User: What surface does this minibinder cover on its target, a bacterial pyridoxamine 5'-phosphate oxidase N-terminal domain-containing protein?

Target: MPSRRKTIELTDSEIDEYLASSHTLIIVSNGHSGFPHPMPMWYYADANRNCYCTTFAKSQKVKNWKRDPRASLLIESGEEYAELKGLVVYAQTEIVEDQEIVTETLVNINAKGRSLTKEQREKLKESVGGTASKRVVLKFIPQRFISWDHSKLGGRY

Starting binder: MRKLTVDEILEKVVRLFPNEAGDDFWYIEELARRYANGNLSASQFIRKMRDYADDDVIAEILR

Modelled complex:
Amino acid sequence: MPSRRKTIELTDSEIDEYLASSHTLIIVSNGHSGFPHPMPMWYYADANRNCYCTTFAKSQKVKNWKRDPRASLLIESGEEYAELKGLVVYAQTEIVEDQEIVTETLVNINAKGRSLTKEQREKLKESVGGTASKRVVLKFIPQRFISWDHSKLGGRY
Amino acid sequence: MRKLTVDEILEKVVRLFPNEAGDDFWYIEELARRYANGNLSASQFIRKMRDYADDDVIAEILR
């Protein structure tokens, strides 16, 4: 018999789908002031479940992650009890300064959910390139997942 | 040649920074408000904005 916790957990394929289909990732760094620093970010996830955001190199969140690379990530949805769904990711944060990688990440975020031809992708790359110069990539490397999908409870109430 | 209003500067900021979310956009907005309200000089605004944009983008905000 599966445990009660495993009854509502996302499977590996459901985690992959949730990461691919969501648009906003809540990213949380450890703030210097003693408060957690949560921010909603647009993101891209790769096949290994690494999550990628771009942000300004001079932002507070980058200062926080240079000091302490531990991150908590959250995707959630639903308003009614039977619809609540969530994924918490505990991750290590890598700050990537390479401007080509920043540009490719911007392209991947903007192209999320679309299949682009090589020409379409090159045009998108040109359109985002003017915003890349002051940014870094935040690469979140997952260590642990916690998940729930209340639709697996049968929907009674 | 009148000084741009807060709203006119913010419209340009929204157009020129379409890939920013969360605190990234908020901080640029805050700098623009401080400039538009006279709480930053043009030179202070340009200097601070260089953390976020190249000079041609900054000049477009001020045009």

Expert: It covers strands and neighbouring loops and helices, where the target's aromatic W42 and F56 lie among positively charged K58, K61, K134 and R135. All structures and binding effects here are computed, not measured. Each trial alters the baseline, the best binder so far.

User: Does L16I+N19A make it bind better?

Expert: No, predicted binding is worse. Binder loop residue N19 contacts target L106 and hydrogen-bonds to N110, while binder L16 grazes target T131. Alanine cannot make a side-chain hydrogen bond, which may matter, but the variant has no reliable placement.

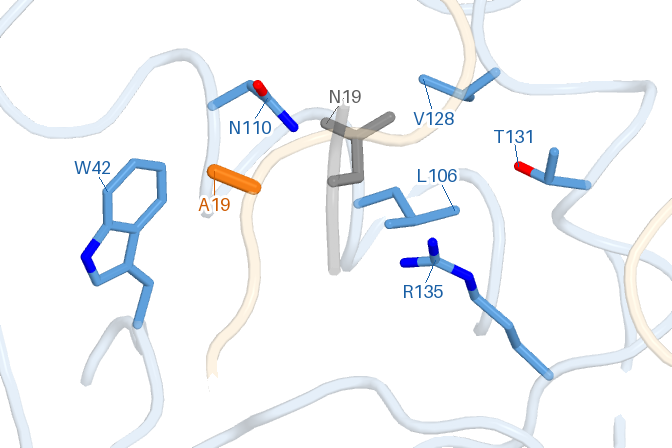
N19A, with the old side chain gray, the new one orange, and target residues including L106 and N110 blue. Here and below, any dashes link polar atoms that lie close in one sampled model; the text counts only contacts that most of the models share.

User: Your verdict on D24L+A53Y: tighter, looser or the same?

Expert: About the same, as modelled, so the baseline stays. In binder helix 2, leucine gives up D24's hydrogen bond to target T55, packing against F56 and salt bridge to K61. Binder D23 picks up T55 and F56, and the new loop tyrosine also meets F56, possibly compensating.

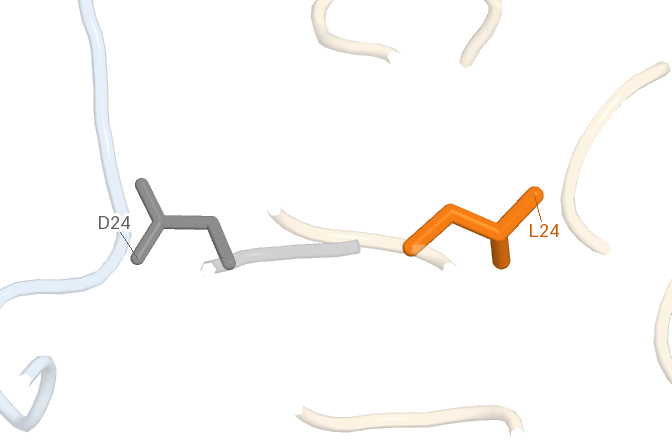
D24L, with the old binder laid onto the new pose and no target residue near enough to draw.

User: Will D24L+I28L engage the target more strongly?

Expert: No, less strongly by prediction, with no trustworthy pose. Binder I28, also in helix 2, rests against target F56. D24's carboxylate goes again, this time without the added tyrosine, so its loss may go uncompensated.

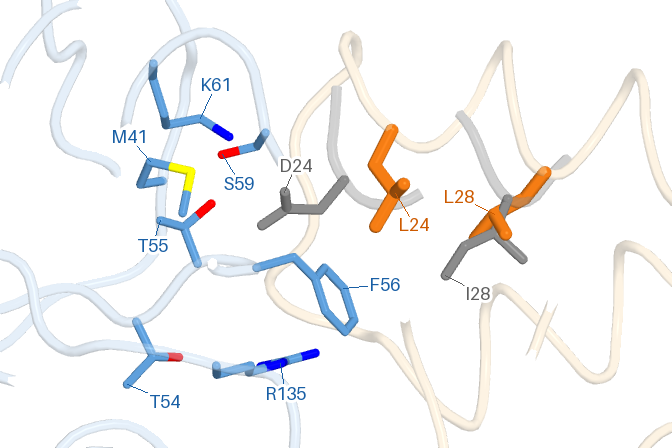
D24L+I28L beside target T55, F56 and K61.

User: Would G22Y+I28P hurt the binder's grip?

Expert: Yes, predicted binding weakens greatly, and the pose is uncertain. Binder loop residue G22 skims target M39 and P40, perhaps leaving little room for tyrosine. Proline may also distort the helix facing target F56.

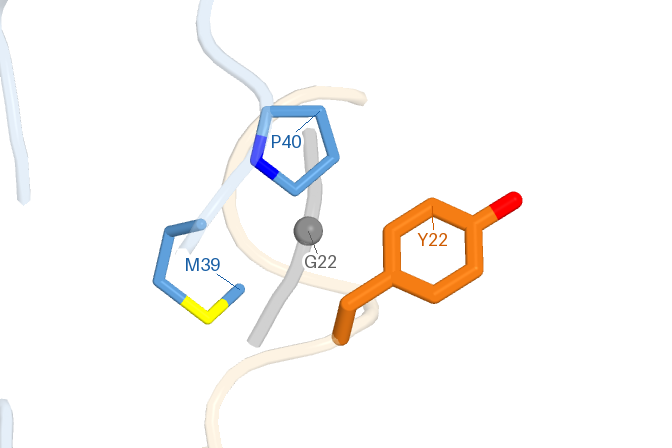
G22Y beside target M39 and P40.

User: Does D23Q+Y52H improve binding?

Expert: No, computed binding is far worse, with no dependable placement. Binder D23 touches target M39 and pairs with K61, a salt bridge neutral glutamine cannot make. In binder helix 3, histidine may cover target F56 less well than Y52.

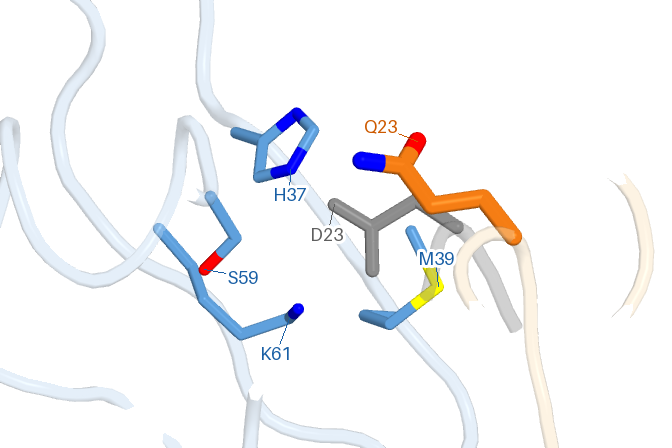
D23Q near target M39 and K61.

User: Is D7E+A21P tighter, looser or the same?

Expert: About the same by prediction, so neither change is kept. Binder position 7 makes no lasting target contact. Proline extends loop position 21's reach from target W42 to P40 and M41, but packing elsewhere, including binder N19 against target L106, drops away, perhaps cancelling the gain.

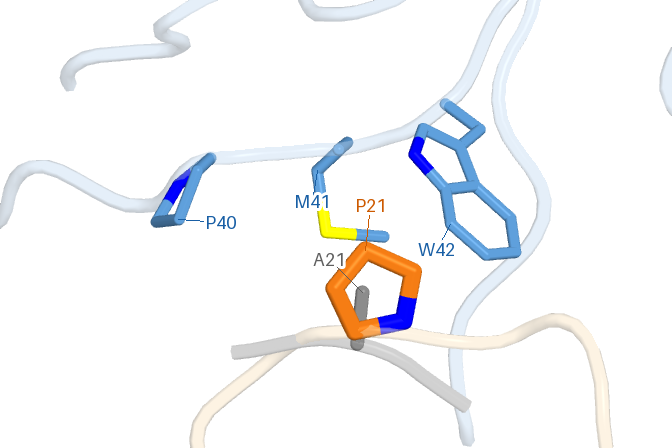
A21P beside target P40, M41 and W42.

User: Will D23L+D54S strengthen the interaction?

Expert: No, it is expected to weaken, and no clear pose emerges. Binder D23 pairs with target K61, while binder loop residue D54 pairs with target K134 and hydrogen-bonds to S133. Removing both negative charges plausibly reduces attraction to these lysines.

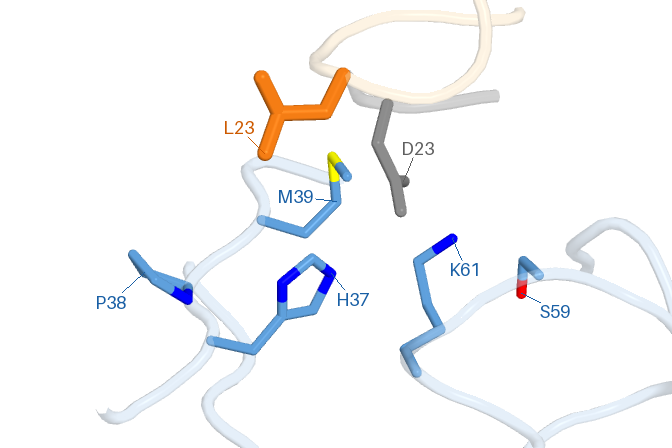
D23L near target M39 and K61.

User: Would E20K+D54H weaken the hold?

Expert: Yes, the modelled hold weakens, leaving the placement unresolved. Binder loop residue E20 forms a salt bridge with target R135, which lysine could repel. Histidine, mostly neutral, probably also forfeits the pairing with target K134.

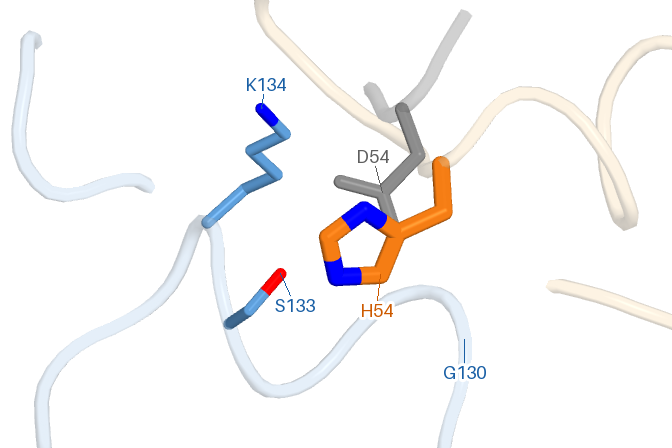
D54H beside target G130, S133 and K134.

User: Does A21I+R50Q bind better?

Expert: Yes, predicted binding goes up, and this becomes the baseline. Where alanine meets only target W42, isoleucine also reaches P40 and M41, and binder F17 gains contact with target F56. Binder position 50 keeps its backbone hydrogen bond to target K134. Fuller hydrophobic packing may help, as may shedding a positive charge near that lysine.

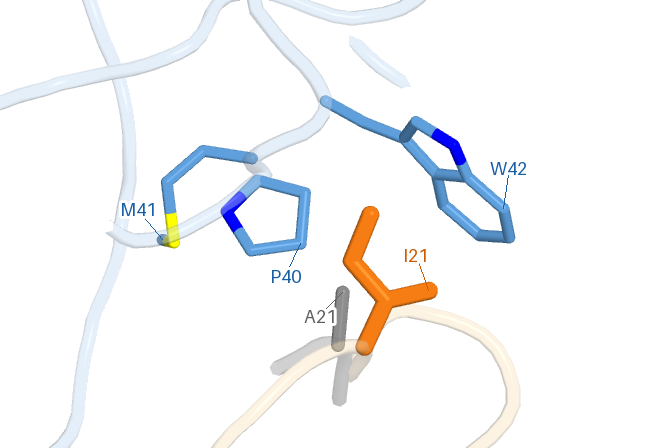
A21I beside target P40, M41 and W42.

User: What is the verdict on N19A+D24L?

Expert: Much looser, as computed, without a credible pose. These changes remove the binder side chains that bond to target N110, T55 and K61. Their nonpolar replacements cannot supply those bonds, a likely reason for the drop.

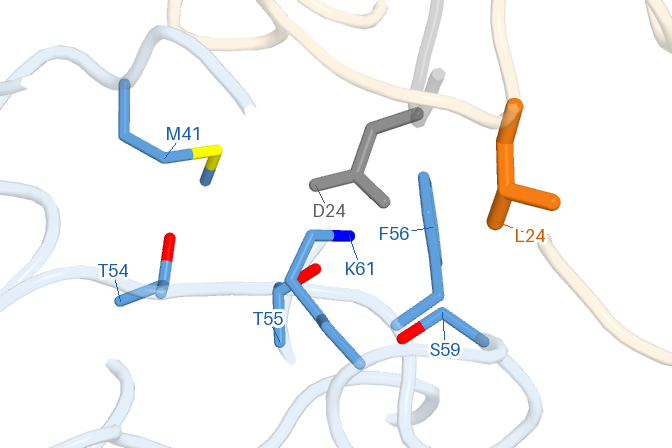
D24L near target T55, F56 and K61.

User: Will G22M+D51N engage more strongly?

Expert: No, far less strongly by prediction, and the placement is doubtful. Methionine may crowd target M39 and P40 or strain the binder loop. Binder D51, in helix 3, lies against target K58, where losing negative charge could also cost.

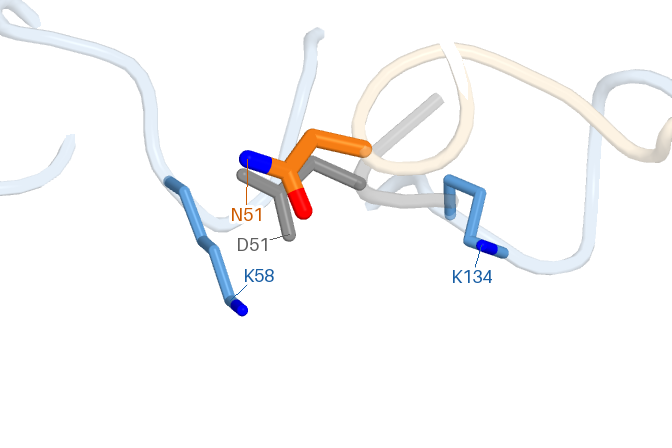
D51N near target K58 and K134.

User: Would E20F+V57F hurt the grip?

Expert: Yes, it is predicted to weaken. Binder F20 loses the salt bridge to target R135 and only brushes W42 and F56, while binder position 57, in helix 4, still meets target G130. Binder I21 also loses target P40, and new contacts elsewhere apparently fall short of compensating.

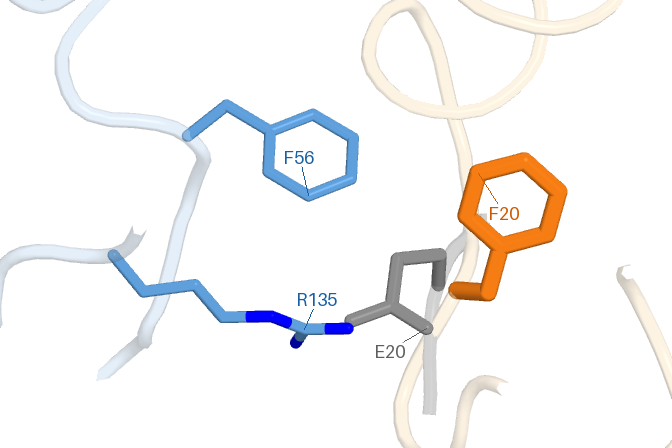
E20F beside target F56 and R135.

User: Does L16M+D51T improve binding?

Expert: No, modelled binding is worse. Binder position 16 still grazes target T131, and position 51 still meets target K58, so the contacts do not explain it. Lost negative charge is one possibility.

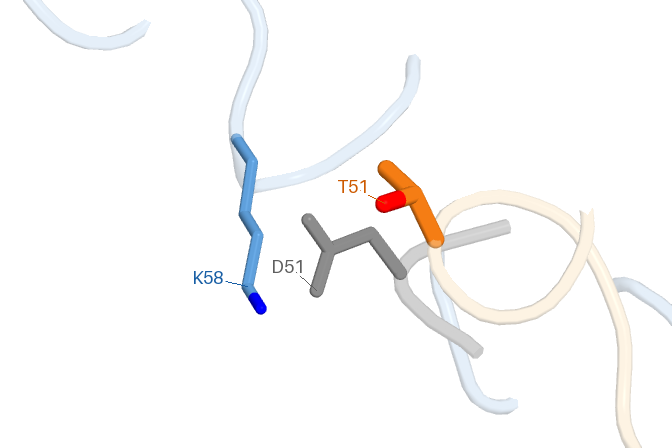
D51T beside target K58.

User: Tighter, looser or the same with I28L+L31I?

Expert: Tighter by prediction, and both changes join the baseline. Binder position 28 touches target F56 before and after, while position 31 has no persistent contact either way. The contacts offer no explanation, though helix 2 might settle differently. I28L's earlier setback may therefore reflect its partner, D24L.

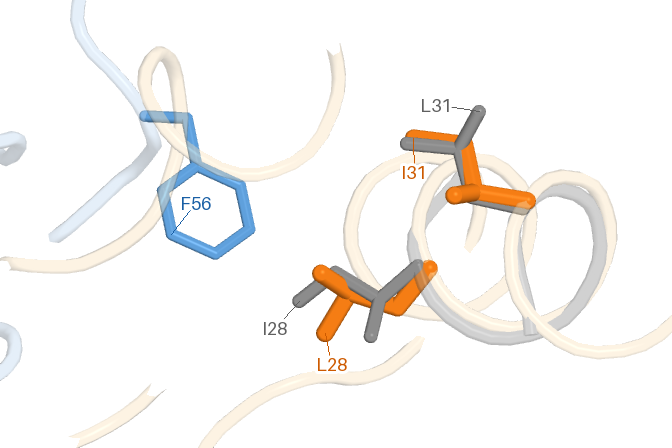
I28L+L31I with target F56.

User: Will D23E+D24A hold the target more strongly?

Expert: No, the computed hold is much weaker, with no convincing pose. Alanine removes binder D24's means of bonding to target T55 and K61. Glutamate keeps D23's charge, but its extra length may fit poorly beside that lysine.

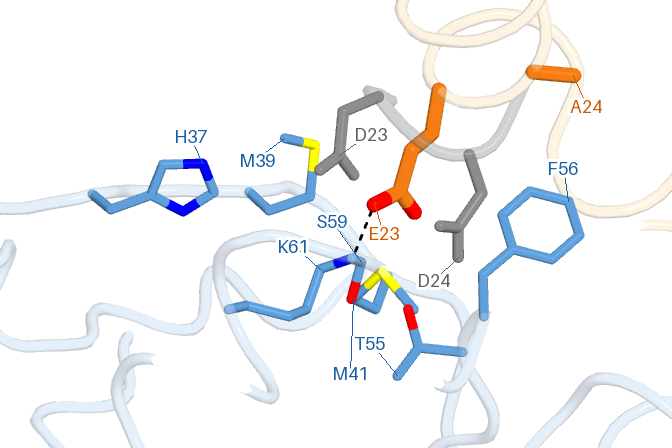
D23E+D24A near target M39, T55, F56 and K61.

User: Would Y27D+D54N harm binding?

Expert: Yes, predicted binding falls. In binder helix 2, Y27 leans on target S59, a contact the shorter aspartate loses. Binder N54 retains the hydrogen bond to target S133 but lacks the backbone bond to G130 that D54 makes in this baseline. Either loss could contribute.

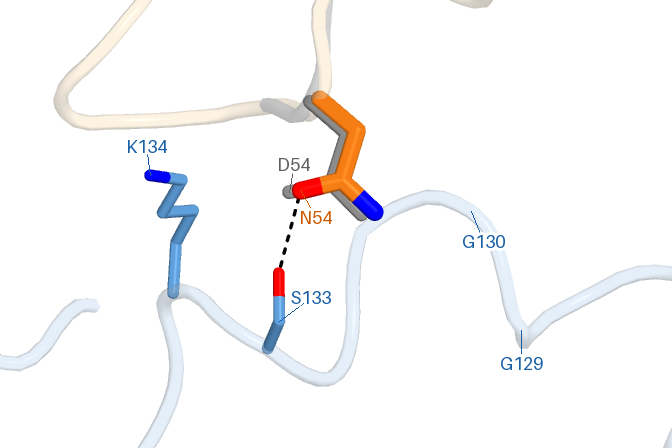
D54N near target G130, S133 and K134.

User: Does E20T+D56S make it bind better?

Expert: Yes, predicted binding rises, making this the baseline. Binder T20 stays against target F56 and swaps the R135 salt bridge for a hydrogen bond, while binder P18 and N19 gain backbone hydrogen bonds to that arginine. Compact threonine may let the loop settle closer. Binder position 56 has no stable target contact, but an indirect contribution remains possible.

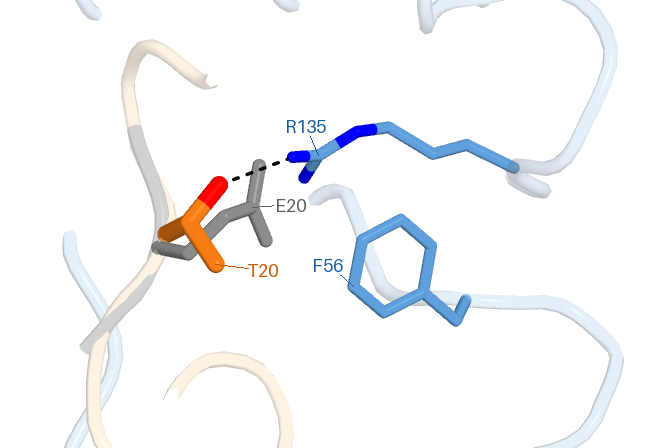
E20T beside target F56 and R135.

User: Which design is best overall?

Expert: The one carrying E20T+A21I+I28L+L31I+R50Q+D56S, predicted to bind far better than the start, with a confidently modelled interface.

Final binder: MRKLTVDEILEKVVRLFPNTIGDDFWYLEEIARRYANGNLSASQFIRKMQDYADDSVIAEILR

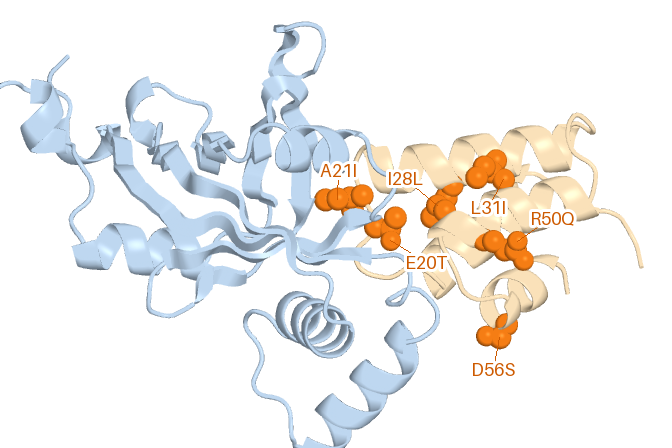
The final complex, with the target pale blue, the binder pale orange and changed side chains as orange spheres.

User: What does this target want from a binder?

Expert: The predictions favor hydrophobic cover around target F56, from binder F17, L28 and Y52, and a branched nonpolar side chain at binder position 21 against target P40, M41 and W42. They favor a small hydrogen-bonding residue at binder position 20, with the neighbouring backbone also engaging target R135.

Around that core, they favor binder aspartates: D23 and D24 by target K61, D51 by target K58, and D54 by target G130 and S133. Binder N19 supplies contact with target L106, and binder Y27 reaches target S59 and Q60.

Because changes come in pairs, individual preferences remain inferences. Still, the predictions argue against bulk at binder G22, proline within helix 2, lysine or phenylalanine at position 20, and removing interface aspartates unless other residues take over their contacts.